# Design review: a minibinder for an actinomycete family I36 peptidase inhibitor

The starting design is an 88-residue minibinder with an N-terminal loop and three helices. It has no reliably modelled position on its target, a peptidase inhibitor family I36 protein from Actinomycetes. All structures and effects described here come from prediction, and real binding may differ.

Target sequence: MNLRKTAGVLVLSAAALTATVATASPSWAAEAAPQACGLGANVPNSNLDGTGSRSGCANNVTLTVRVYKEVSLAWDELVGQTSRTNFGNGSLTADGGCAGRGSYYTYVLSSTGNDYSSGRVTRC

Starting binder: QQNQEEELHVSRENLKRMQRFLRRIQRSPGISPAAKALIQVMLQILQLLLQLKEKAGKMSLKEYQRLMRRYFEEFQRLFREFQRLQQQ

The two are predicted to dock like this:
Amino acid sequence: MNLRKTAGVLVLSAAALTATVATASPSWAAEAAPQACGLGANVPNSNLDGTGSRSGCANNVTLTVRVYKEVSLAWDELVGQTSRTNFGNGSLTADGGCAGRGSYYTYVLSSTGNDYSSGRVTRC
Amino acid sequence: QQNQEEELHVSRENLKRMQRFLRRIQRSPGISPAAKALIQVMLQILQLLLQLKEKAGKMSLKEYQRLMRRYFEEFQRLFREFQRLQQQ
């Protein structure tokens, strides 16, 4: 009776999928954390409108949102921009325009110097 | 040109893409020593640009934009010189 050639113990490449077990903290331990002040950005939509956001902030800034087309080996091409003074928290959308098929992204800049960029998306 | 300085931007992702592109060229068979050395300088400038981006928010916005422009324009100048060497 042959076994199924089972030298199979082998090597399980215990390529350990280190399934990281997220050990849950008790909810009471994490409850006190305040919402952090930060910037966010969504990839431009199919109309090349890019939305930036600011959340959890106590001060007001001038928030600028831009849509750029990535240009290899050069400055990126600005295809849309909007700005608001005295901005607290919320969202702000810049209307972009098509500048040819390529990779586009949303960029958000606060007057404090903080910034954030979205991922990229192919449009046009 | 002054209005364009505040609008000038290159993303971290684009800078990293430029690094990967230049590293691929630098490793090509047959690349001349002069071209290889020029690529090495361009790669150093790209690293300085990435380090400068890590300091955003720790310096004035105008100084950040000025240094970004200075370094990226030097990168572009060197890339034009590299292109010239490849056409000889």
């Amino acid at each position: 009776m042959n076994l199924r050639k089972t030298a199979g113990v082998l090597v399980l490449s215990a390529a350990a999928l280190t399934a990281t077990v997220a050990t849950a903290s008790p909810s009471w331990a994490a409850e006190a954390a305040p919402q952090a002040c930060g910037l966010g950005a969504n990839v431009p939509n199919s109309n090349l409108d890019g939305t930036g956001s600011r959340s959890g902030c106590a001060n007001n800034v001038t928030l600028t949102v831009r849509v750029y087309k990535e240009v290899s080996l050069a400055w990126d091409e600005l295809v849309g921009q909007t700005s608001r003074t005295n901005f607290g928290n919320g969202s702000l959308t810049a209307d972009g325009g098509c500048a040819g098929r390529g990779s586009y992204y949303t960029y958000v800049l606060s007057s404090t110097g903080n910034d954030y960029s979205s991922g990229r998306v192919t449009r046009c | 040109q002054q209005n364009q300085e505040e609008e000038l931007h290159v993303s971290r992702e684009n800078l990293k893409r430029m690094q990967r592109f230049l590293r691929r060229i630098q490793r090509s068979p047959g690349i001349s020593p002069a071209a290889k050395a020029l690529i090495q300088v361009m790669l150093q400038i790209l690293q300085l640009l990435l380090q400068l981006k890590e300091k955003a928010g720790k310096m004035s916005l105008k100084e950040y934009q000025r240094l970004m422009r200075r370094y990226f324009e030097e990168f572009q100048r060197l890339f034009r010189e590299f292109q010239r060497l490849q056409q000889q």

Each mutant is built on and compared with the working design, the best binder so far.

## L8T

L8T lowers predicted affinity and is dropped. With either leucine or the smaller, polar threonine at this loop position, the binder has no dependable pose to interpret.

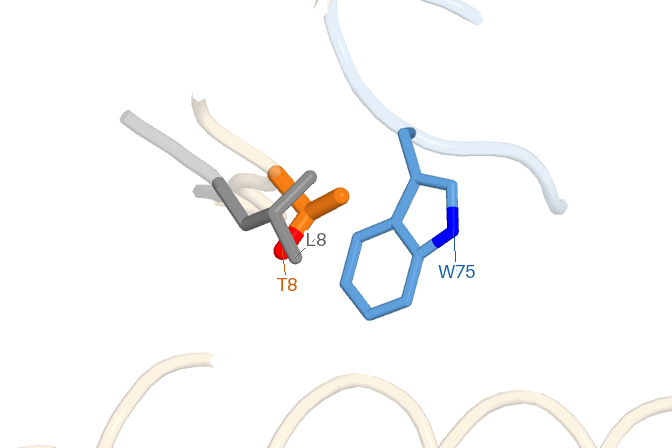
L8T with target Trp75, showing the old side chain in gray, the new in orange and the target in blue. These views use one predicted model apiece and draw its polar contacts as dashes; only those that persist from model to model count as bonds in the text.

## S11L+N14R+F72V

S11L+N14R+F72V is a poorer predicted binder. It removes a loop hydroxyl, adds a charge to helix 1 and shrinks a hydrophobic residue in helix 3, and placement stays uncertain.

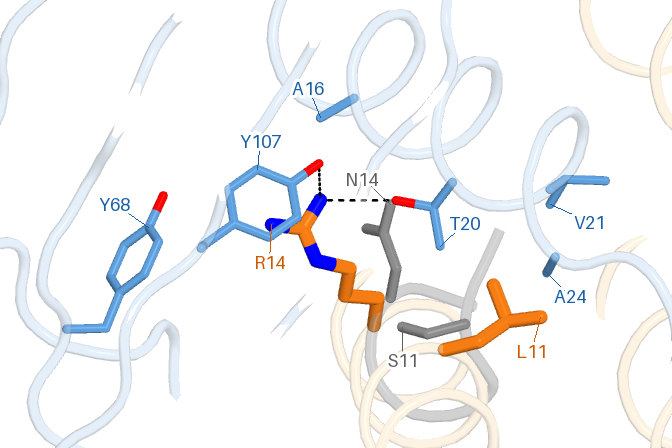
N14R and S11L with target residues including Tyr68 and Tyr107.

## M18F+F72M+F79L

Computed binding goes down with M18F+F72M+F79L. Helix 1 gains an aromatic ring and helix 3 loses two, with no trustworthy contacts to explain the result. The starting design stays.

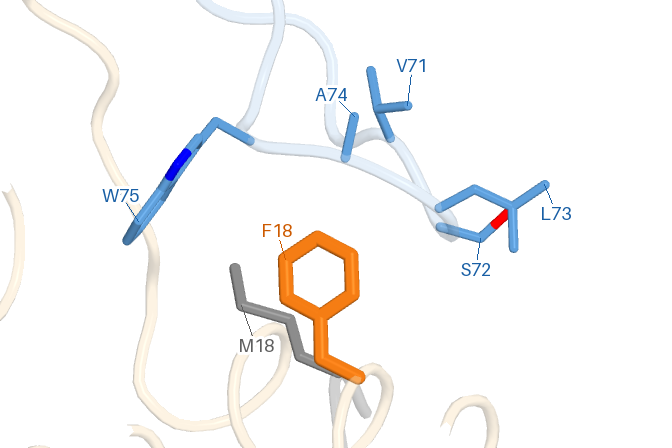
M18F with target residues Val71 to Trp75.

## L8R

L8R gives far higher predicted affinity and becomes the working design. The binder now docks in a defined way, with its Arg8 against target Trp75. Arginine's flat, charged end suits an indole ring, which may be why it helps where threonine does not.

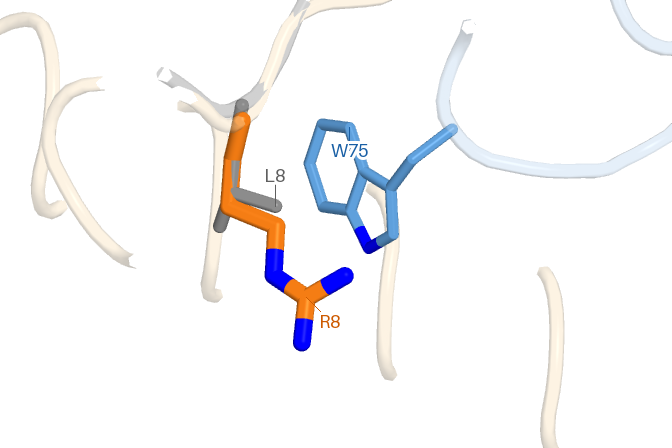
L8R with target Trp75.

## Q51Y+E63V

Q51Y+E63V is predicted to destabilize the complex and is set aside. Neither helical position holds a target contact before or after. A backbone hydrogen bond between binder Gly57 and target Gly113 disappears, suggesting an indirect effect.

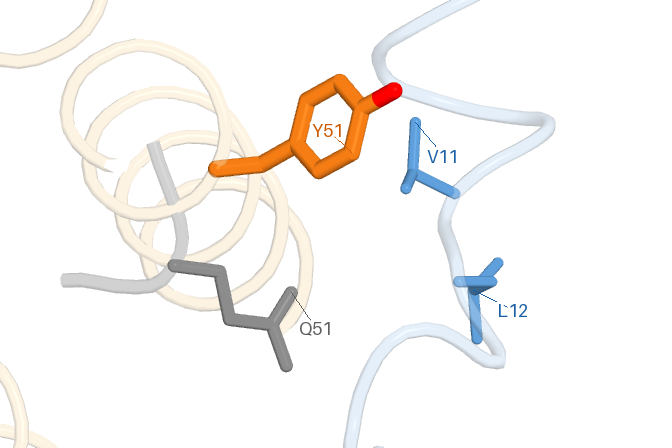
Q51Y with target Val11 and Leu12.

## E7Q+Y64F+R66S

E7Q+Y64F+R66S leaves predicted binding about the same and is not kept. Binder Gln7 preserves the glutamate's backbone hydrogen bond to target Tyr68 and contact with Leu78, and also meets target Arg66. In helix 3, Phe64 loses the tyrosine's faint contact with target Asp115, while binder position 66 remains unengaged.

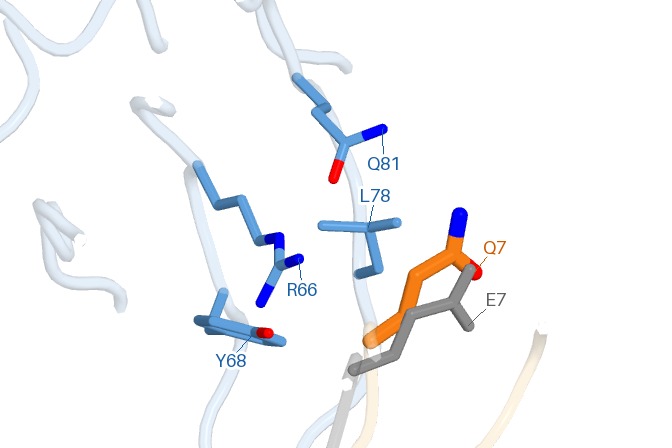
E7Q with target Arg66, Tyr68 and Leu78.

## S11Y+F79I

With S11Y+F79I, predicted affinity is much lower and the pose becomes unreliable. Binder Ser11, which stays, hydrogen-bonds to target Glu70 and Arg120, makes a backbone hydrogen bond to Asp76 and rests against Tyr105. Tyrosine is probably too large for this polar niche, although replacing binder Phe79, a partner of target Leu73, may also contribute.

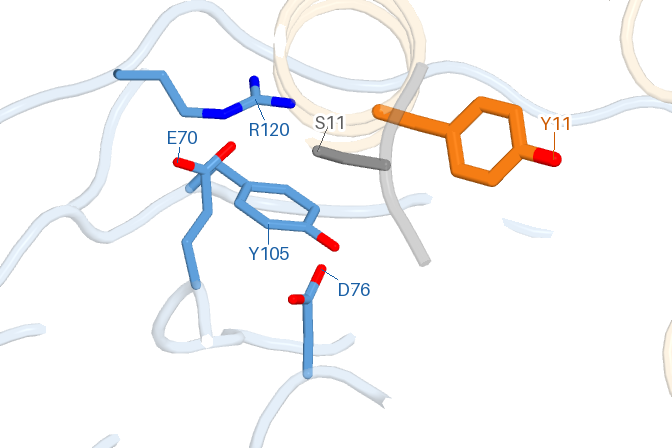
S11Y with target Glu70, Asp76, Tyr105 and Arg120.

## E6V+S11T+Y71H

E6V+S11T+Y71H is a far poorer predicted binder, with no settled placement. In the working design, Glu6 bonds to target Arg66 through its backbone and Tyr71 has no lasting target contact. Threonine's extra methyl may crowd the niche around binder Ser11, but that mutation is not tested alone.

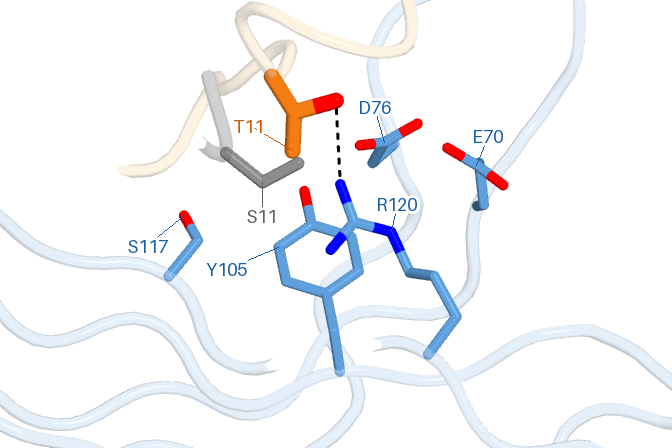
S11T with target Glu70, Asp76, Tyr105 and Arg120.

## E6Y+R70Y

Predicted binding is reduced by E6Y+R70Y, so neither is kept. Binder Tyr6 retains the backbone hydrogen bond to target Arg66, and binder position 70 is unengaged with either side chain. The contacts do not explain the loss.

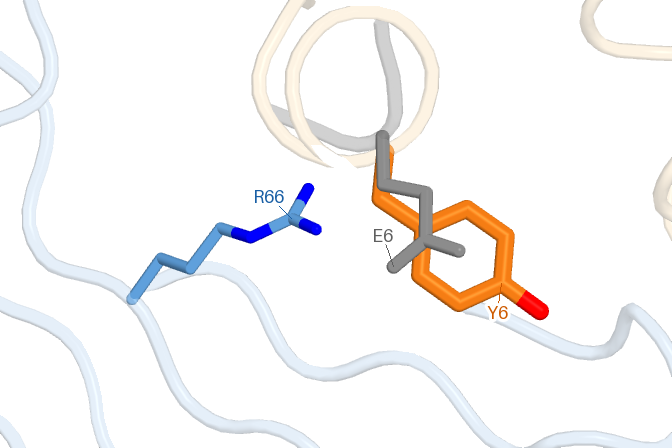
E6Y with target Arg66.

## Q4F+Y64R

Q4F+Y64R improves predicted binding, and both mutations carry forward. Where binder Tyr64 only grazes target Asp115, Arg64 forms a salt bridge with it and hydrogen-bonds to the backbone of target Gly113, though binder Gly57 loses its own bond there. Binder Phe4 makes no consistent contact in this model, so the charge pair is the likelier, though unproven, cause.

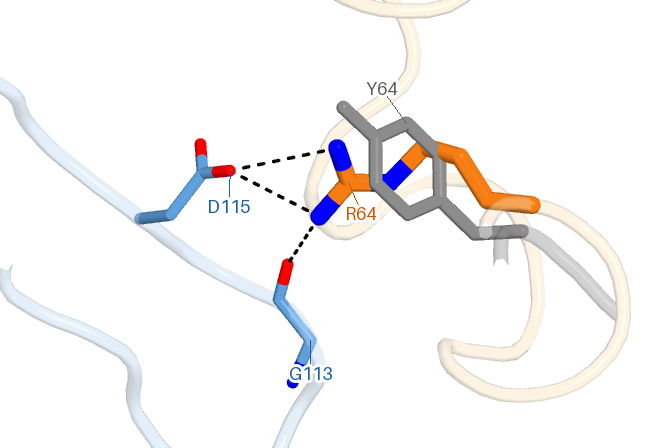
Y64R with target Gly113 and Asp115.

## L61F

L61F lowers predicted affinity, and leucine stays. Binder Leu61 lies against target Leu109 and Gly113, whereas phenylalanine meets only Leu109. Binder Arg64 also loses its hydrogen bond to Gly113, so in this background the ring may shift the nearby part of helix 3.

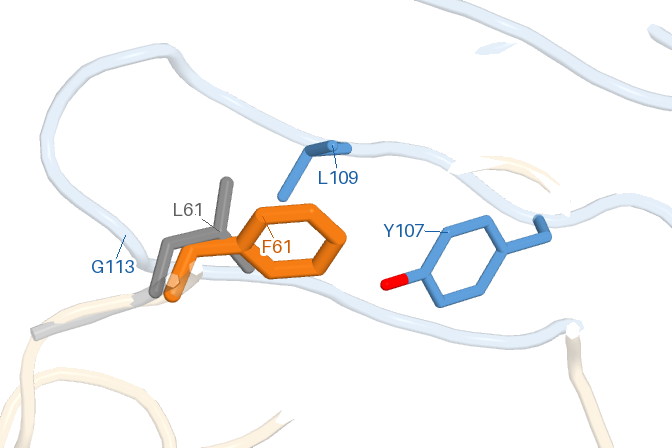
L61F with target Tyr107, Leu109 and Gly113.

## E7P+R17D+Q86E

E7P+R17D+Q86E is predicted to stabilize the complex greatly and becomes the working design. Binder Pro7 gives up packing against target Arg66 but keeps the backbone hydrogen bond to Tyr68, and its ring may stiffen the loop in its bound shape.

In helix 1, Arg17's salt bridge with target Glu70 gives way to one between Asp17 and target Arg120. This puts a like charge near Glu70, and binder Glu13 loses its own bridge to Arg120. Binder position 86 remains out of contact. The gain cannot be assigned to any single mutation.

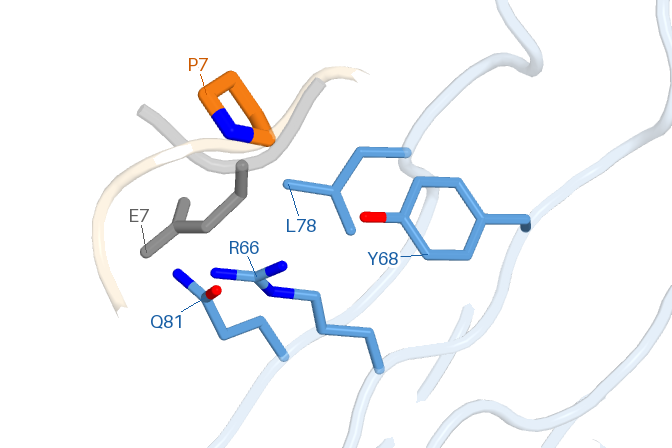
E7P with target Arg66, Tyr68 and Leu78.

## E5D+D17W+F72L

Computed binding goes down sharply with E5D+D17W+F72L, and the defined pose is lost. Tryptophan cannot reproduce binder Asp17's salt bridge to target Arg120, and leucine replaces the ring that binder Phe72 lays against target Ala74 and Trp75. Binder Glu5 only brushes target Arg66, so it probably matters less.

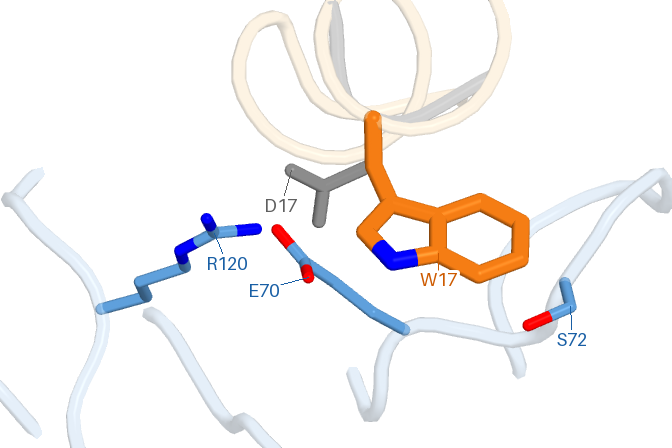
D17W with target Glu70, Ser72 and Arg120.

## E13D+M18S+L61F

Predicted binding is essentially unchanged by E13D+M18S+L61F, which is not adopted. Binder Asp13 gains a salt bridge to target Arg120, and binder Asn14 a hydrogen bond to the backbone of target Ala74. Against this, binder Ser18 hardly reaches target Leu73, which methionine covers, and binder Gln76 loses its bond to that residue's backbone. These changes may cancel. Here binder Phe61 keeps both of leucine's contacts.

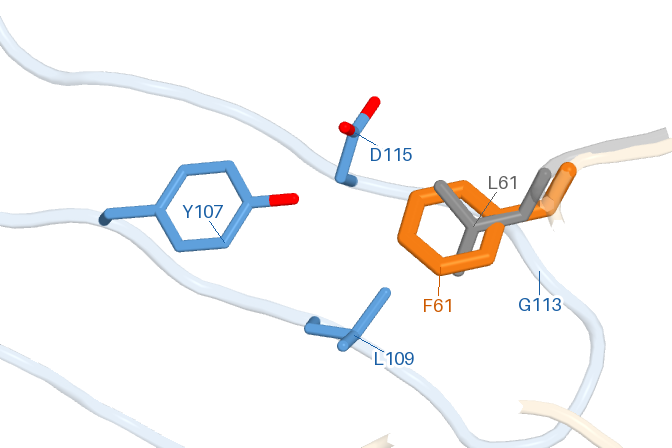
L61F with target Tyr107, Leu109, Gly113 and Asp115.

## V10I+E13D+L61F

V10I+E13D+L61F has about the same predicted affinity, so the working design stands. Binder Ile10 meets target Trp75 as valine does, and binder Phe61 touches target Leu109 and Gly113. Binder Asp13 again bridges to target Arg120 but remains near the negative Glu70, which may limit the benefit.

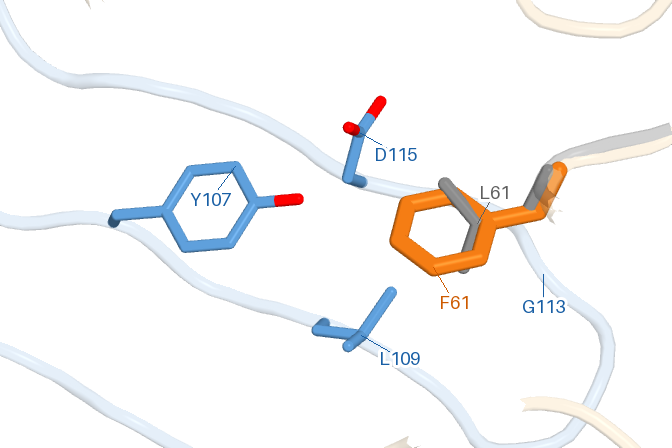
L61F with target residues including Leu109 and Gly113.

## F72L

F72L alone greatly reduces predicted binding and is rejected. Binder Leu72 still reaches target Trp75 but no longer Ala74. Binder Val10 also loses contact with Trp75, and binder Phe21 with target Leu73, suggesting that position 72 helps seat the binder around this target loop. This mutation could account for much of the predicted loss with E5D+D17W+F72L.

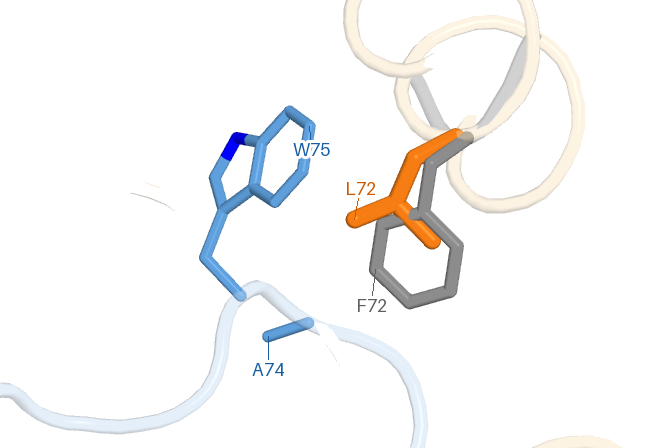
F72L with target Ala74 and Trp75.

## V10I+F72M

Computed binding holds about level with V10I+F72M, and neither is carried forward. Binder Met72 keeps contact with both target Ala74 and Trp75, plausibly because its longer, flexible chain reaches where leucine cannot. Binder Ile10 adds contact with target Asp76 and may compensate in part, while binder Gln76 loses its hydrogen bond to target Leu73.

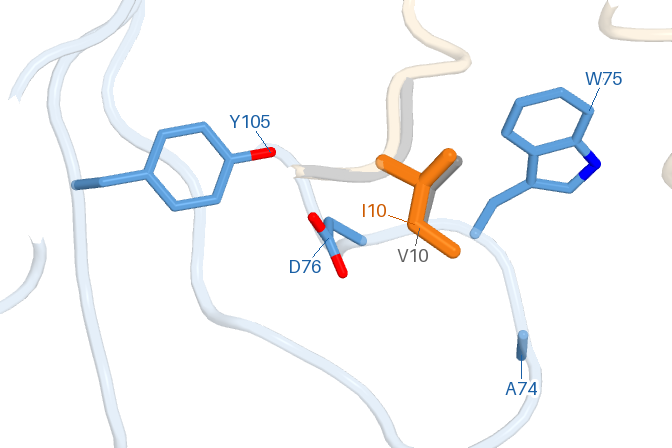
V10I with target Ala74, Trp75, Asp76 and Tyr105.

## E13D+A56K+L61F

E13D+A56K+L61F is a comparable predicted binder and is not kept. Binder Ala56 scarcely meets target Asp115, whereas Lys56 forms a salt bridge and a hydrogen bond to its backbone. Binder Asp13 bridges to target Arg120 and binder Phe61 retains its packing, but binder Gln76 loses its bond to target Leu73. The new charge pairs may barely repay the cost of shedding water.

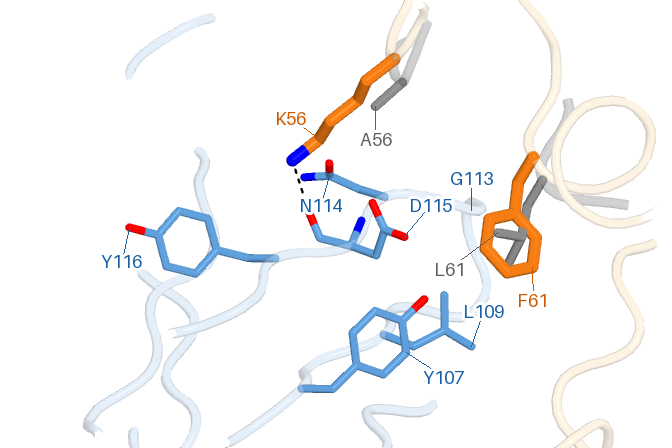
L61F and A56K with target Leu109, Gly113 and Asp115.

## N3V+E13D

N3V+E13D makes no appreciable difference to predicted affinity and is left out. Binder position 3 has no stable target contact either way. Binder Asp13 adds the bridge to target Arg120 while staying close to Glu70, again with no net predicted gain.

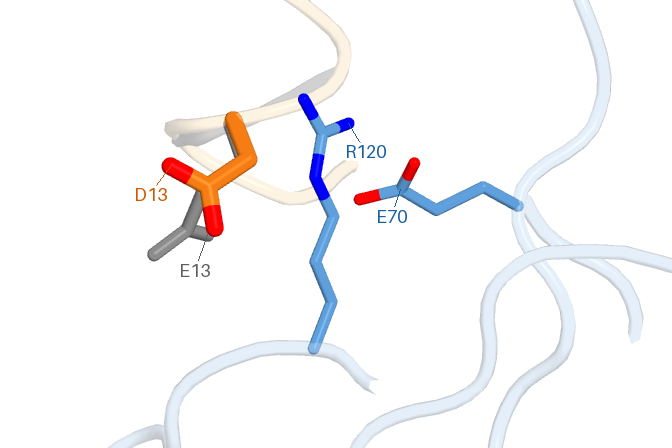
E13D with target Glu70 and Arg120.

## The final design

The best design is Q4F+E7P+L8R+R17D+Y64R+Q86E, a far better predicted binder than the start, with a confidently modelled interface. In this complex binder Phe4 does engage, lying against target Leu109, Ser110 and Ser111.

Final sequence: QQNFEEPRHVSRENLKDMQRFLRRIQRSPGISPAAKALIQVMLQILQLLLQLKEKAGKMSLKERQRLMRRYFEEFQRLFREFQRLEQQ

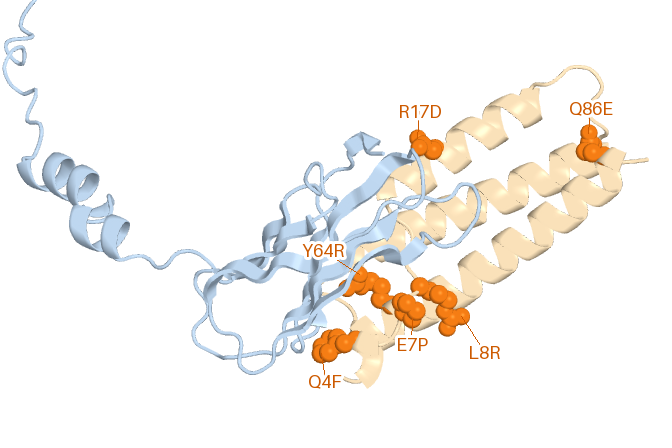
The final complex, with the target in pale blue, the binder in pale orange and the mutated side chains as orange spheres.

## What this target wants

The predictions favor a binder that surrounds the target loop from Leu73 to Trp75. Binder Arg8, Val10, Arg69 and Phe72 gather around Trp75, while binder Met18, Phe21, Phe75 and Phe79 cover Leu73. Single mutations most clearly support arginine at position 8 and phenylalanine at 72. Leucine at 72 is best avoided, although methionine is tolerated alongside V10I.

The binder's N-terminal loop makes backbone hydrogen bonds to target Arg66, Tyr68 and Asp76, and its His9 lies among the target's tyrosines. Proline fits at binder position 7. Serine is the safest choice at 11, since larger residues appear only in combinations with lower predicted affinity.

Among charges, the models favor binder Arg64 opposite target Asp115 and binder Asp17 opposite target Arg120, though each arrives with other mutations. Further salt bridges to those partners bring no net predicted gain. Leucine is sufficient at binder position 61, where phenylalanine lowers predicted affinity alone and is at best neutral in combinations.